Biochemist: How does a nanobody grip a patch where greasy side chains lie among charged groups and exposed backbone? Covering the former pays only if the latter keep suitable partners. The target is a zinc finger domain containing protein, possibly just one domain of it.

Target sequence: MSNSSQSHSEAPSPAGSERPATDARPAKPPRIRVSKDGPYLVSGSVPLSKKTIGTNAKRESVAWLEDGPIEAPATYALCRCGHSATKPFCDGSHTRLGFDGSETADRAEYITRAQLYPGSAMSLSDDETLCAFARFCDPHGQIWSQPPATDDPSRAQQFVAQANACPGGRLVAWDNRTGKPIETHHDPEISVIEDPAEGVSGPLWVQGGITVEAGDGFVYERRNRVALCRCGQSQNKPFCDGTHASIGFKDGL

Starting nanobody: QVQLQESGGGLVQAGGSLRLSCAASGSDFIIYAMDWDRQAPGKQRELVATIFFNGKAKYADSVKGRFTISRDNAKNTVYLQMNSLKPEDTAVYYCNALVSTTGGKKERYWGQGTQVTVSS

Modelled complex:
């Protein structure tokens, strides 16, 4: 279905003729613009899907479940205020409600903000202001207990998978020798999150290094995993801070 | 406990280069950030450069383009490459490390300093 998402970026041919036997043109880069007191404006033919947090018998978050694609054109607007009647898409409710979309998130780069937990081969960084309350950190005695065991390859693999399941990028695994993050590769994608264990709908999960631009033109640090508030009530806008869970946010999907 | 050892200081002519090293030793630690500070006689100590665990670096305006901070995490060593040195760069250079230990606590450790003298 990604082929249909390029339609606006191609120059139309005059009627009636050709096949361009032309090489495929580069797609526009994926981009999210945070509009002032309004929606997220998405461009670059970013796929949109729905994903559900899966839990084990102890109600610990252990899996991301694919719920399938959501039809979206090459450019689209995603509800940020939490009140669209056509969620996940914007319907203008933000204007009617006087949505205060003021962006209050710290603009310093992640590494300058995060607390670093050293381990034997790998370290964990944690910026809890980015917690999306997805709770993938809970299994295995909680992720903060795992770095000392990372000299064991099987424990290191488990630790890396656990850190990378965090949708907000709050938690990052690091290679102690190189200082480089150990990130699961993601193609650009946006997913709406459902969280049945908590009875709520969650944030937008932004994967694959999509550029996020503030309403004033500032470009936030490019990151592989980002959780954007769509409940309208984060204290760390545009990023999710878990408030959707405390207010019982549901999007009706 | 973490100990820091500076090396690489010395006397150099203006326009020359020096490479400072700061080696950290100890157990169960990671250098979260390393600063190089300098203090010339009769002047206040000033921050010269910072490098974070992931290699992100920041510089004082007075040294941008001439100095490069780098790190080798496997050796727990941070380097300050100083090029195009000027007499105004003459100072004692101190490394200090913000170290992360068990439980994520940050503790700051200081080296003893190494003299850099730039002659005309």
């Amino acid at each position: 279905m990604s082929n249909s998402s390029q339609s606006h970026s191609e120059a139309p041919s005059p009627a009636g003729s050709e096949r361009p036997a032309t090489d495929a043109r580069p797609a526009k880069p994926p981009r999210i613009r945070v509009s002032k007191d309004g929606p997220y404006l998405v461009s670059g033919s970013v796929p949109l899907s729905k994903k559900t947090i899966g839990t084990n018998a102890k109600r610990e978050s252990v899996a991301w479940l694919e719920d399938g694609p959501i039809e979206a054109p090459a450019t689209y607007a995603l509800c940020r205020c939490g009140h669209s009647a056509t969620k996940p898409f914007c319907d203008g409710s933000h204007t009617r409600l006087g949505f205060d979309g003021s962006e209050t998130a710290d603009r310093a780069e992640y590494i300058t903000r995060a607390q670093l937990y050293p381990g034997s081969a790998m370290s964990l960084s944690d910026d809890e202001t980015l917690c999306a309350f997805a709770r993938f950190c809970d299994p295995h005695g909680q992720i903060w207990s795992q770095p000392p065991a990372t000299d064991d390859p099987s424990r290191a693999q488990q630790f890396v998978a656990q850190a990378n399941a965090c949708p907000g990028g709050r938690l990052v695994a690091w290679d102690n020798r190189t200082g480089k993050p150990i990130e699961t590769h993601h193609d650009p994608e946006i997913s709406v999150i459902e969280d049945p264990a908590e009875g709520v709908s969650g944030p937008l999960w932004v994967q694959g290094g999509i550029t996020v631009e503030a309403g004033d033109g500032f470009v936030y640090e490019r990151r592989n995993r980002v959780a954007l508030c769509r409940c309208g009530q984060s204290q760390n806008k545009p990023f999710c801070d878990g408030t959707h869970a405390s207010i019982g946010f549901k999007d009706g999907l | 406990q973490v100990q820091l050892q500076e090396s690489g200081g010395g006397l150099v002519q203006a326009g020359g280069s020096l490479r400072l090293s700061c080696a950290a030793s100890g157990s169960d630690f990671i250098i979260y950030a390393m600063d190089w500070d300098r203090q010339a006689p009769g002047k206040q100590r000033e921050l010269v450069a910072t490098i974070f665990f992931n290699g992100k670096a920041k510089y004082a305006d007075s040294v941008k383009g001439r100095f490069t901070i780098s790190r080798d995490n496997a050796k727990n060593t941070v380097y300050l490459q100083m090029n195009s040195l000027k007499p105004e760069d003459t100072a004692v250079y101190y490394c200090n490390a913000l170290v992360s230990t068990t439980g994520g606590k940050k503790e700051r450790y200081w080296g003893q300093g190494t003299q850099v003298t730039v002659s005309s």

Structural biologist: Every structure here is a prediction, and every verdict on binding is computed from one, with nothing measured. Numbering runs sequentially along each chain, not by an antibody scheme. The site spans the target's helical Ile111 and Thr112, strand residues including Gln115, Leu116, Pro118 and Trp174, and nearby loops. Each round edits the parent, meaning the best design so far.

Biochemist: What does Lys56Arg do in the nanobody's CDR2?

Structural biologist: It is predicted to bind worse, so the parent stays. Lys56 forms a salt bridge with the target's Glu109 and rests against Thr112. Arginine keeps the charge, but the variant has no reliable pose. Its broad, flat guanidinium may fit differently, and positive charge alone seems insufficient.

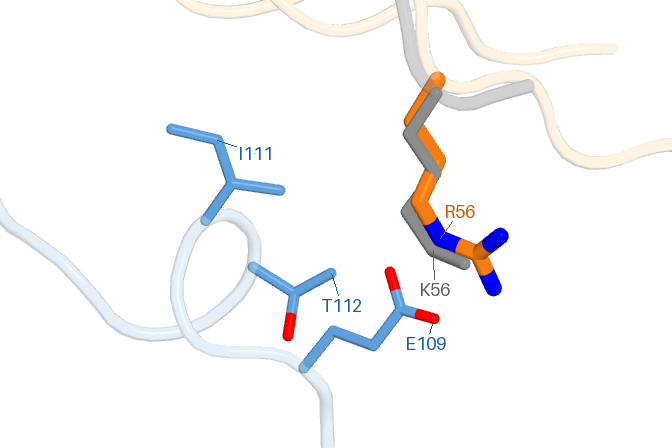
Lys56Arg beside the target's Glu109, Ile111 and Thr112, with the old side chain gray, the new one orange and target residues blue. Dashes in these pictures mark polar contacts in a single prediction; a bond that most other predictions lack is treated as absent in the text.

Biochemist: What about Tyr32His in CDR1, Phe53His in CDR2 and Lys106Tyr in CDR3 together?

Structural biologist: That variant is much less likely to bind, by the model, and is dropped. Tyr32 hydrogen-bonds to the target backbone at Ile111 and Thr112, Phe53 lies against the target's Leu116, Trp174 and Gly179, and Lys106 only grazes Ala114 and Gln115. No convincing complex emerges. A more polar ring at 53 could suit its greasy surroundings poorly, but the three edits cannot be separated.

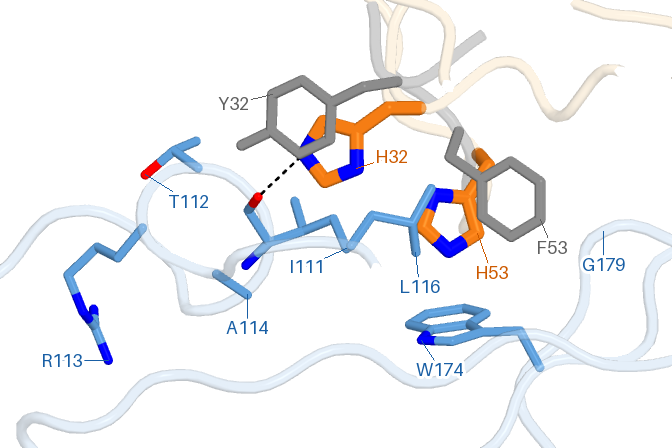
Tyr32His and Phe53His, with target residues including Ile111, Thr112, Leu116 and Trp174.

Biochemist: And Tyr32Lys with Phe53Pro and Asn54Phe?

Structural biologist: Predicted binding is far worse, and the parent stands. The aromatic rings at 32 and 53, both touching the target's Leu116, are gone, while the small Asn54, beside the target's Ile111 and Trp174, becomes bulky. Proline also restricts the loop's backbone. Any of these might explain why the model cannot place the nanobody confidently.

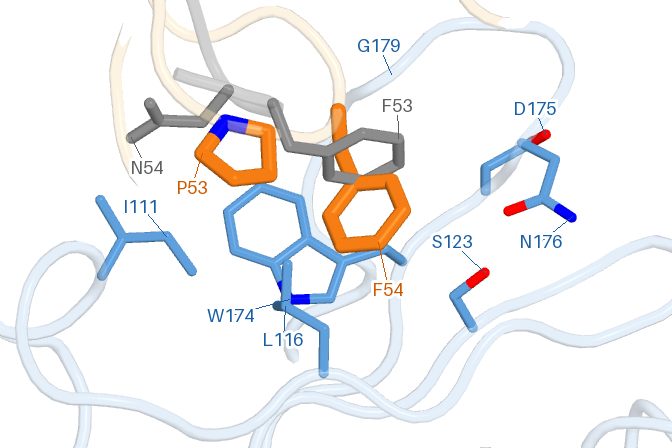
Asn54Phe and Phe53Pro, with target residues including Ile111, Leu116 and Trp174.

Biochemist: How does Asn54Met fare alone?

Structural biologist: It too is predicted to bind far worse and is discarded. Methionine looks like a natural partner for Ile111 and Trp174, yet no dependable pose remains. Perhaps the space takes only a short side chain, or asparagine supports the CDR2 turn, as it often does in tight loops.

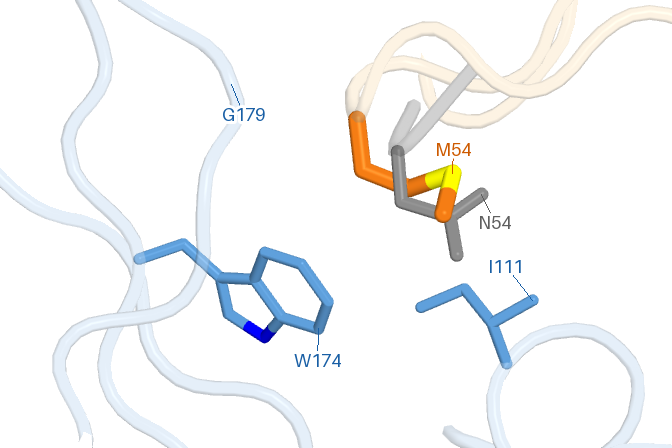
Asn54Met near the target's Ile111, Trp174 and Gly179.

Biochemist: What happens with Thr102Pro in CDR3?

Structural biologist: It is more likely to bind, by the model, and becomes the parent. Threonine and proline both just brush the target's Pro118, so contacts do not explain the gain. Proline may stiffen the loop in a useful shape.

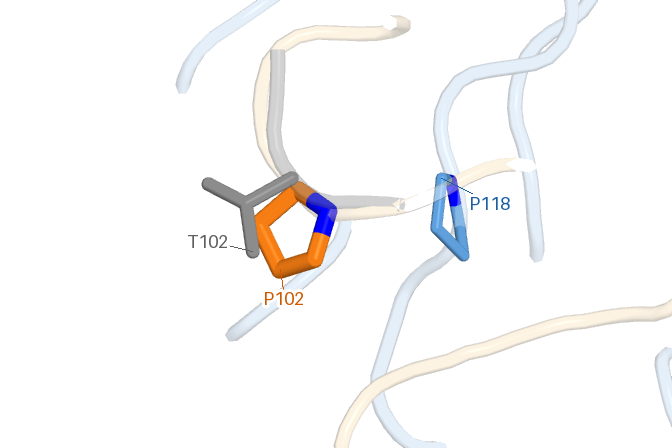
Thr102Pro near the target's Pro118.

Biochemist: And Phe53Gln, back in CDR2?

Structural biologist: It is predicted to bind much worse, so Phe53 stays. In this parent the ring nestles among the target's Leu116, Trp174, Asn176 and Gly179, whereas the glutamine variant has no trustworthy placement. This single edit suggests that a flexible polar amide cannot replace a flat hydrophobic face here, which may also bear on the earlier histidine and proline variants.

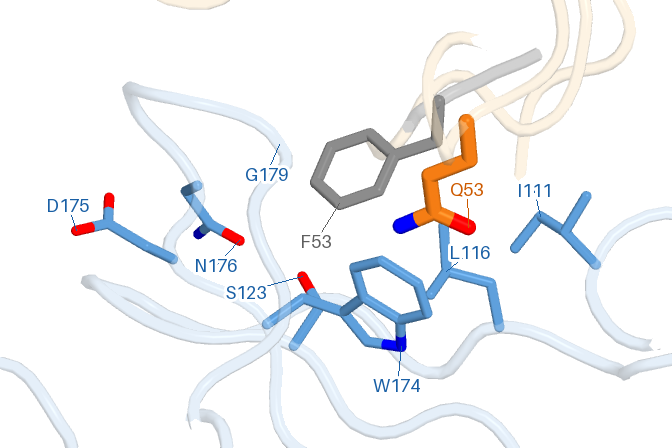
Phe53Gln laid onto the parent's pose, with target residues including Leu116, Trp174, Asn176 and Gly179.

Biochemist: What of Tyr32Phe, Phe53Val and Lys56Ile?

Structural biologist: The combination is far less likely to bind, by the model, and is set aside. It removes the hydroxyl that lets Tyr32 hydrogen-bond to the target backbone, shrinks the side chain facing Trp174, and gives up the salt bridge to Glu109. The pose becomes uncertain. Hydrophobicity alone is apparently not enough, though no single edit can be blamed.

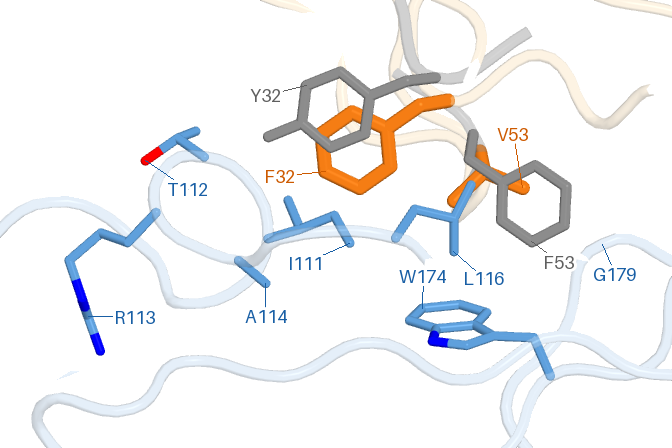
Phe53Val and Tyr32Phe, with target residues including Ile111, Thr112, Leu116 and Trp174.

Biochemist: How about Phe52Tyr in CDR2?

Structural biologist: This is predicted to bind better and is carried forward. Both rings sit against the target's Ile111 and Thr112. The added hydroxyl shows no new hydrogen bond, so the cause is unclear. It may suit a partly water-exposed edge while the ring preserves the packing.

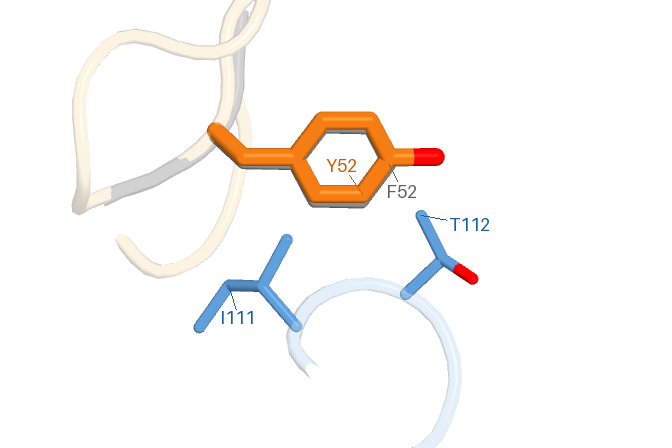
Phe52Tyr beside the target's Ile111 and Thr112.

Biochemist: And Arg108Lys in CDR3?

Structural biologist: The model rates it more likely to bind, making it the new parent. Neither residue makes lasting contact with the target, so the interface offers no explanation. An indirect effect on the loop is possible.

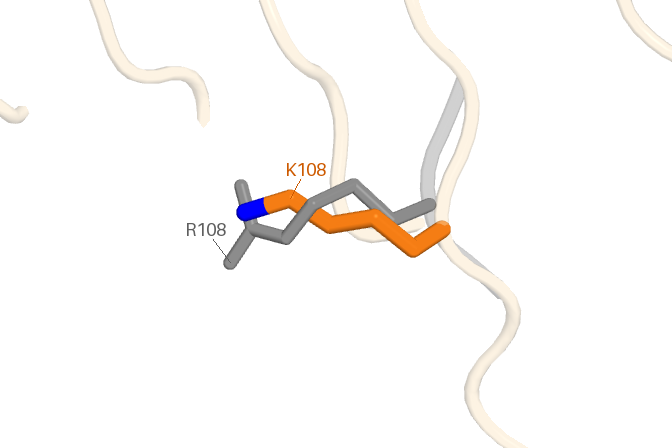
Arg108Lys, with no target residue close enough to be drawn.

Biochemist: What about Lys105Arg with Lys106Thr, in the same loop?

Structural biologist: The pair is predicted to bind worse and is not kept. Position 105 skims the target's Gln115 either way. In this parent Lys106 hydrogen-bonds to the target backbone at Ala114, while the shorter threonine makes no steady contact. The nanobody's Tyr32 also loses its bond to the Thr112 backbone. Lost reach at 106 is a plausible cause, but it is not isolated.

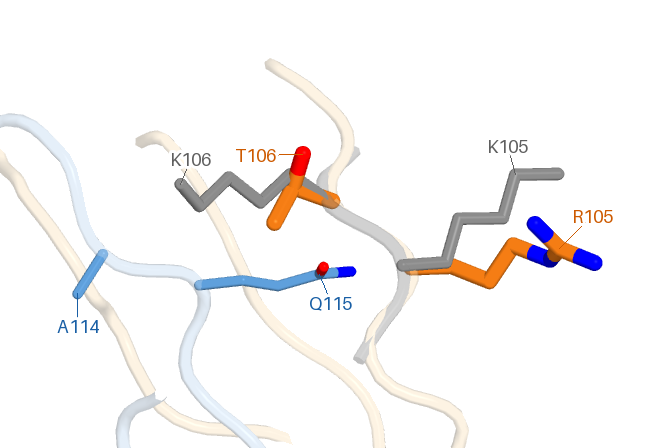
Lys106Thr and Lys105Arg near the target's Ala114 and Gln115.

Biochemist: Suppose Lys105Arg comes with Met34Leu in CDR1 and Thr101Phe in CDR3?

Structural biologist: That design is predicted to bind better, and all three edits enter the parent. Position 34 stays off the target, Arg105 still skims Gln115, and Phe101 lightly touches Leu116 as well as the Pro118 that threonine grazed. Elsewhere, the nanobody's Tyr32 gains packing against Ile111, Ser100 against Pro118, and Lys106 against Gln115. The interface may settle more snugly, though no one edit earns the credit. Tyr32 again loses its bond to Thr112, so that bond appears dispensable.

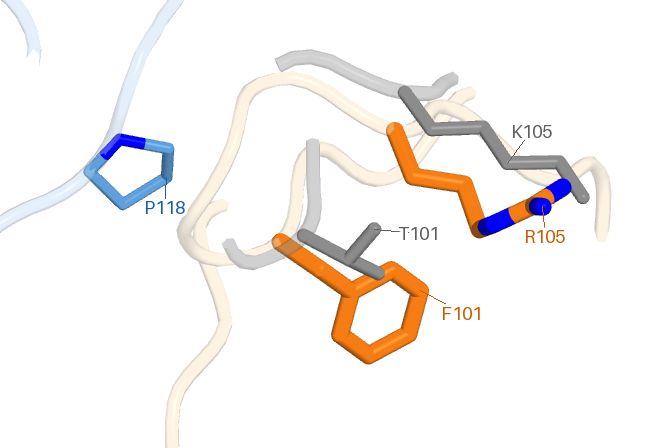
Thr101Phe and Lys105Arg, with the target's Pro118.

Biochemist: What do Ile30Asn in CDR1, Tyr52Pro and Pro102His do together?

Structural biologist: They make the nanobody much less likely to bind, by the model, and the parent is unchanged. Ile30 lies against the target's Leu116, Pro118 and Asn176, and asparagine is a more polar cover for that surface. The ring over Ile111 and Thr112 also goes, as does the CDR3 proline favored earlier. With no credible pose, their separate costs are unknown.

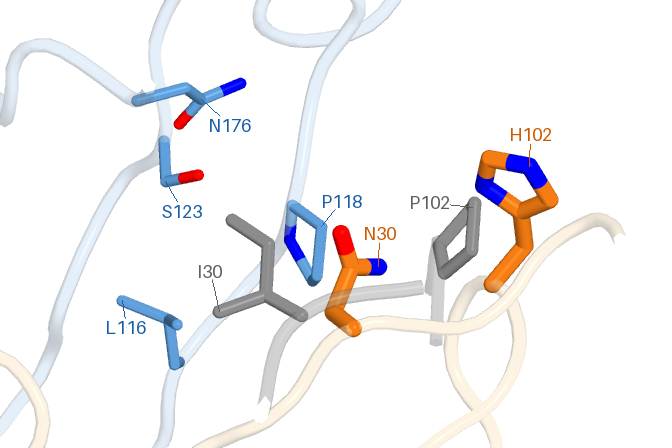
Ile30Asn and Pro102His laid onto the parent's pose, with the target's Leu116, Pro118, Ser123 and Asn176.

Biochemist: And Tyr32His paired with Lys56Tyr?

Structural biologist: The pair is predicted to bind better and becomes the parent. Tyr32 hydrogen-bonds to the target backbone at Ile111 and Ala114 and packs against Ile111 and Leu116. His32 keeps just the Ile111 bond and the Leu116 packing. Tyr56 gives up lysine's salt bridge but still lies against the target's Glu109 and Ile111, and adds Thr112. The nanobody's framework Asn73 regains contact with the target's Arg177, while Lys106 stops packing against Gln115.

Broader coverage of the helix may make up for the lost charge pair, though neither edit is isolated. Evidently the salt bridge is not essential, and His32 can work in this setting despite its part in an earlier losing combination.

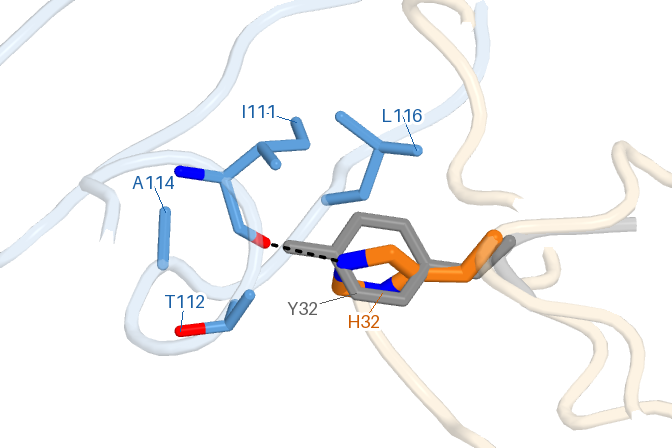
Tyr32His beside the target's Ile111, Thr112, Ala114 and Leu116.

Biochemist: What does His32Trp do?

Structural biologist: It is less likely to bind, by the model, so histidine stays. Tryptophan packs against the target's Ile111, Ala114 and Leu116, and the backbone hydrogen bond shifts from Ile111 to Ala114. Meanwhile the nanobody's Phe53 loses Leu116 and Asn73 loses Arg177. The larger ring seems to win local contact by displacing the rest of the interface.

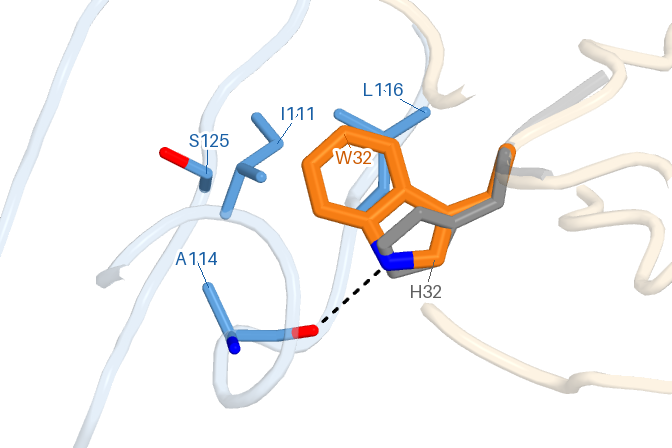
His32Trp beside the target's Ile111, Ala114, Leu116 and Ser125.

Biochemist: Which design is best overall?

Structural biologist: The one carrying Tyr32His, Met34Leu, Phe52Tyr, Lys56Tyr, Thr101Phe, Thr102Pro, Lys105Arg and Arg108Lys. It is predicted to bind far better than the starting nanobody, with a confidently modelled interface.

Final nanobody: QVQLQESGGGLVQAGGSLRLSCAASGSDFIIHALDWDRQAPGKQRELVATIYFNGYAKYADSVKGRFTISRDNAKNTVYLQMNSLKPEDTAVYYCNALVSFPGGRKEKYWGQGTQVTVSS

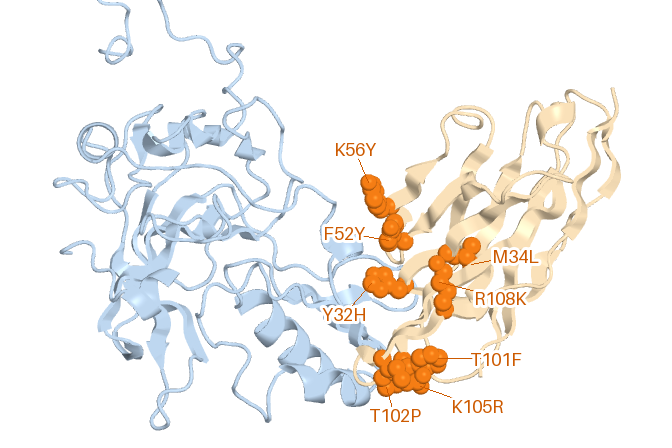
The whole final complex, with the target pale blue, the nanobody pale orange and side chains that differ from the start as orange spheres.

Biochemist: So what does this target want from a binder?

Structural biologist: The predictions favor hydrophobic cover for the target's Leu116, Pro118 and Trp174, supplied chiefly by the nanobody's Ile30 and Phe53, with a compact asparagine at 54. They favor tyrosines at 52 and 56 against the Ile111 and Thr112 helix. At 32 they favor a moderately sized ring that can hydrogen-bond to the Ile111 backbone. In CDR3, Ser100 rests on Leu116 and Pro118, the Gly104 backbone bonds to Gln115, and proline is preferred at 102. Framework Asn73 meets Arg177 at the edge.

Single edits argue against glutamine at 53, methionine at 54, arginine at 56 and tryptophan at 32. Combined edits suggest, less firmly, caution about making 30 polar or shortening 106. Above all, the predictions favor keeping Phe53 and Asn54, since every variant that changes either is predicted to bind far worse.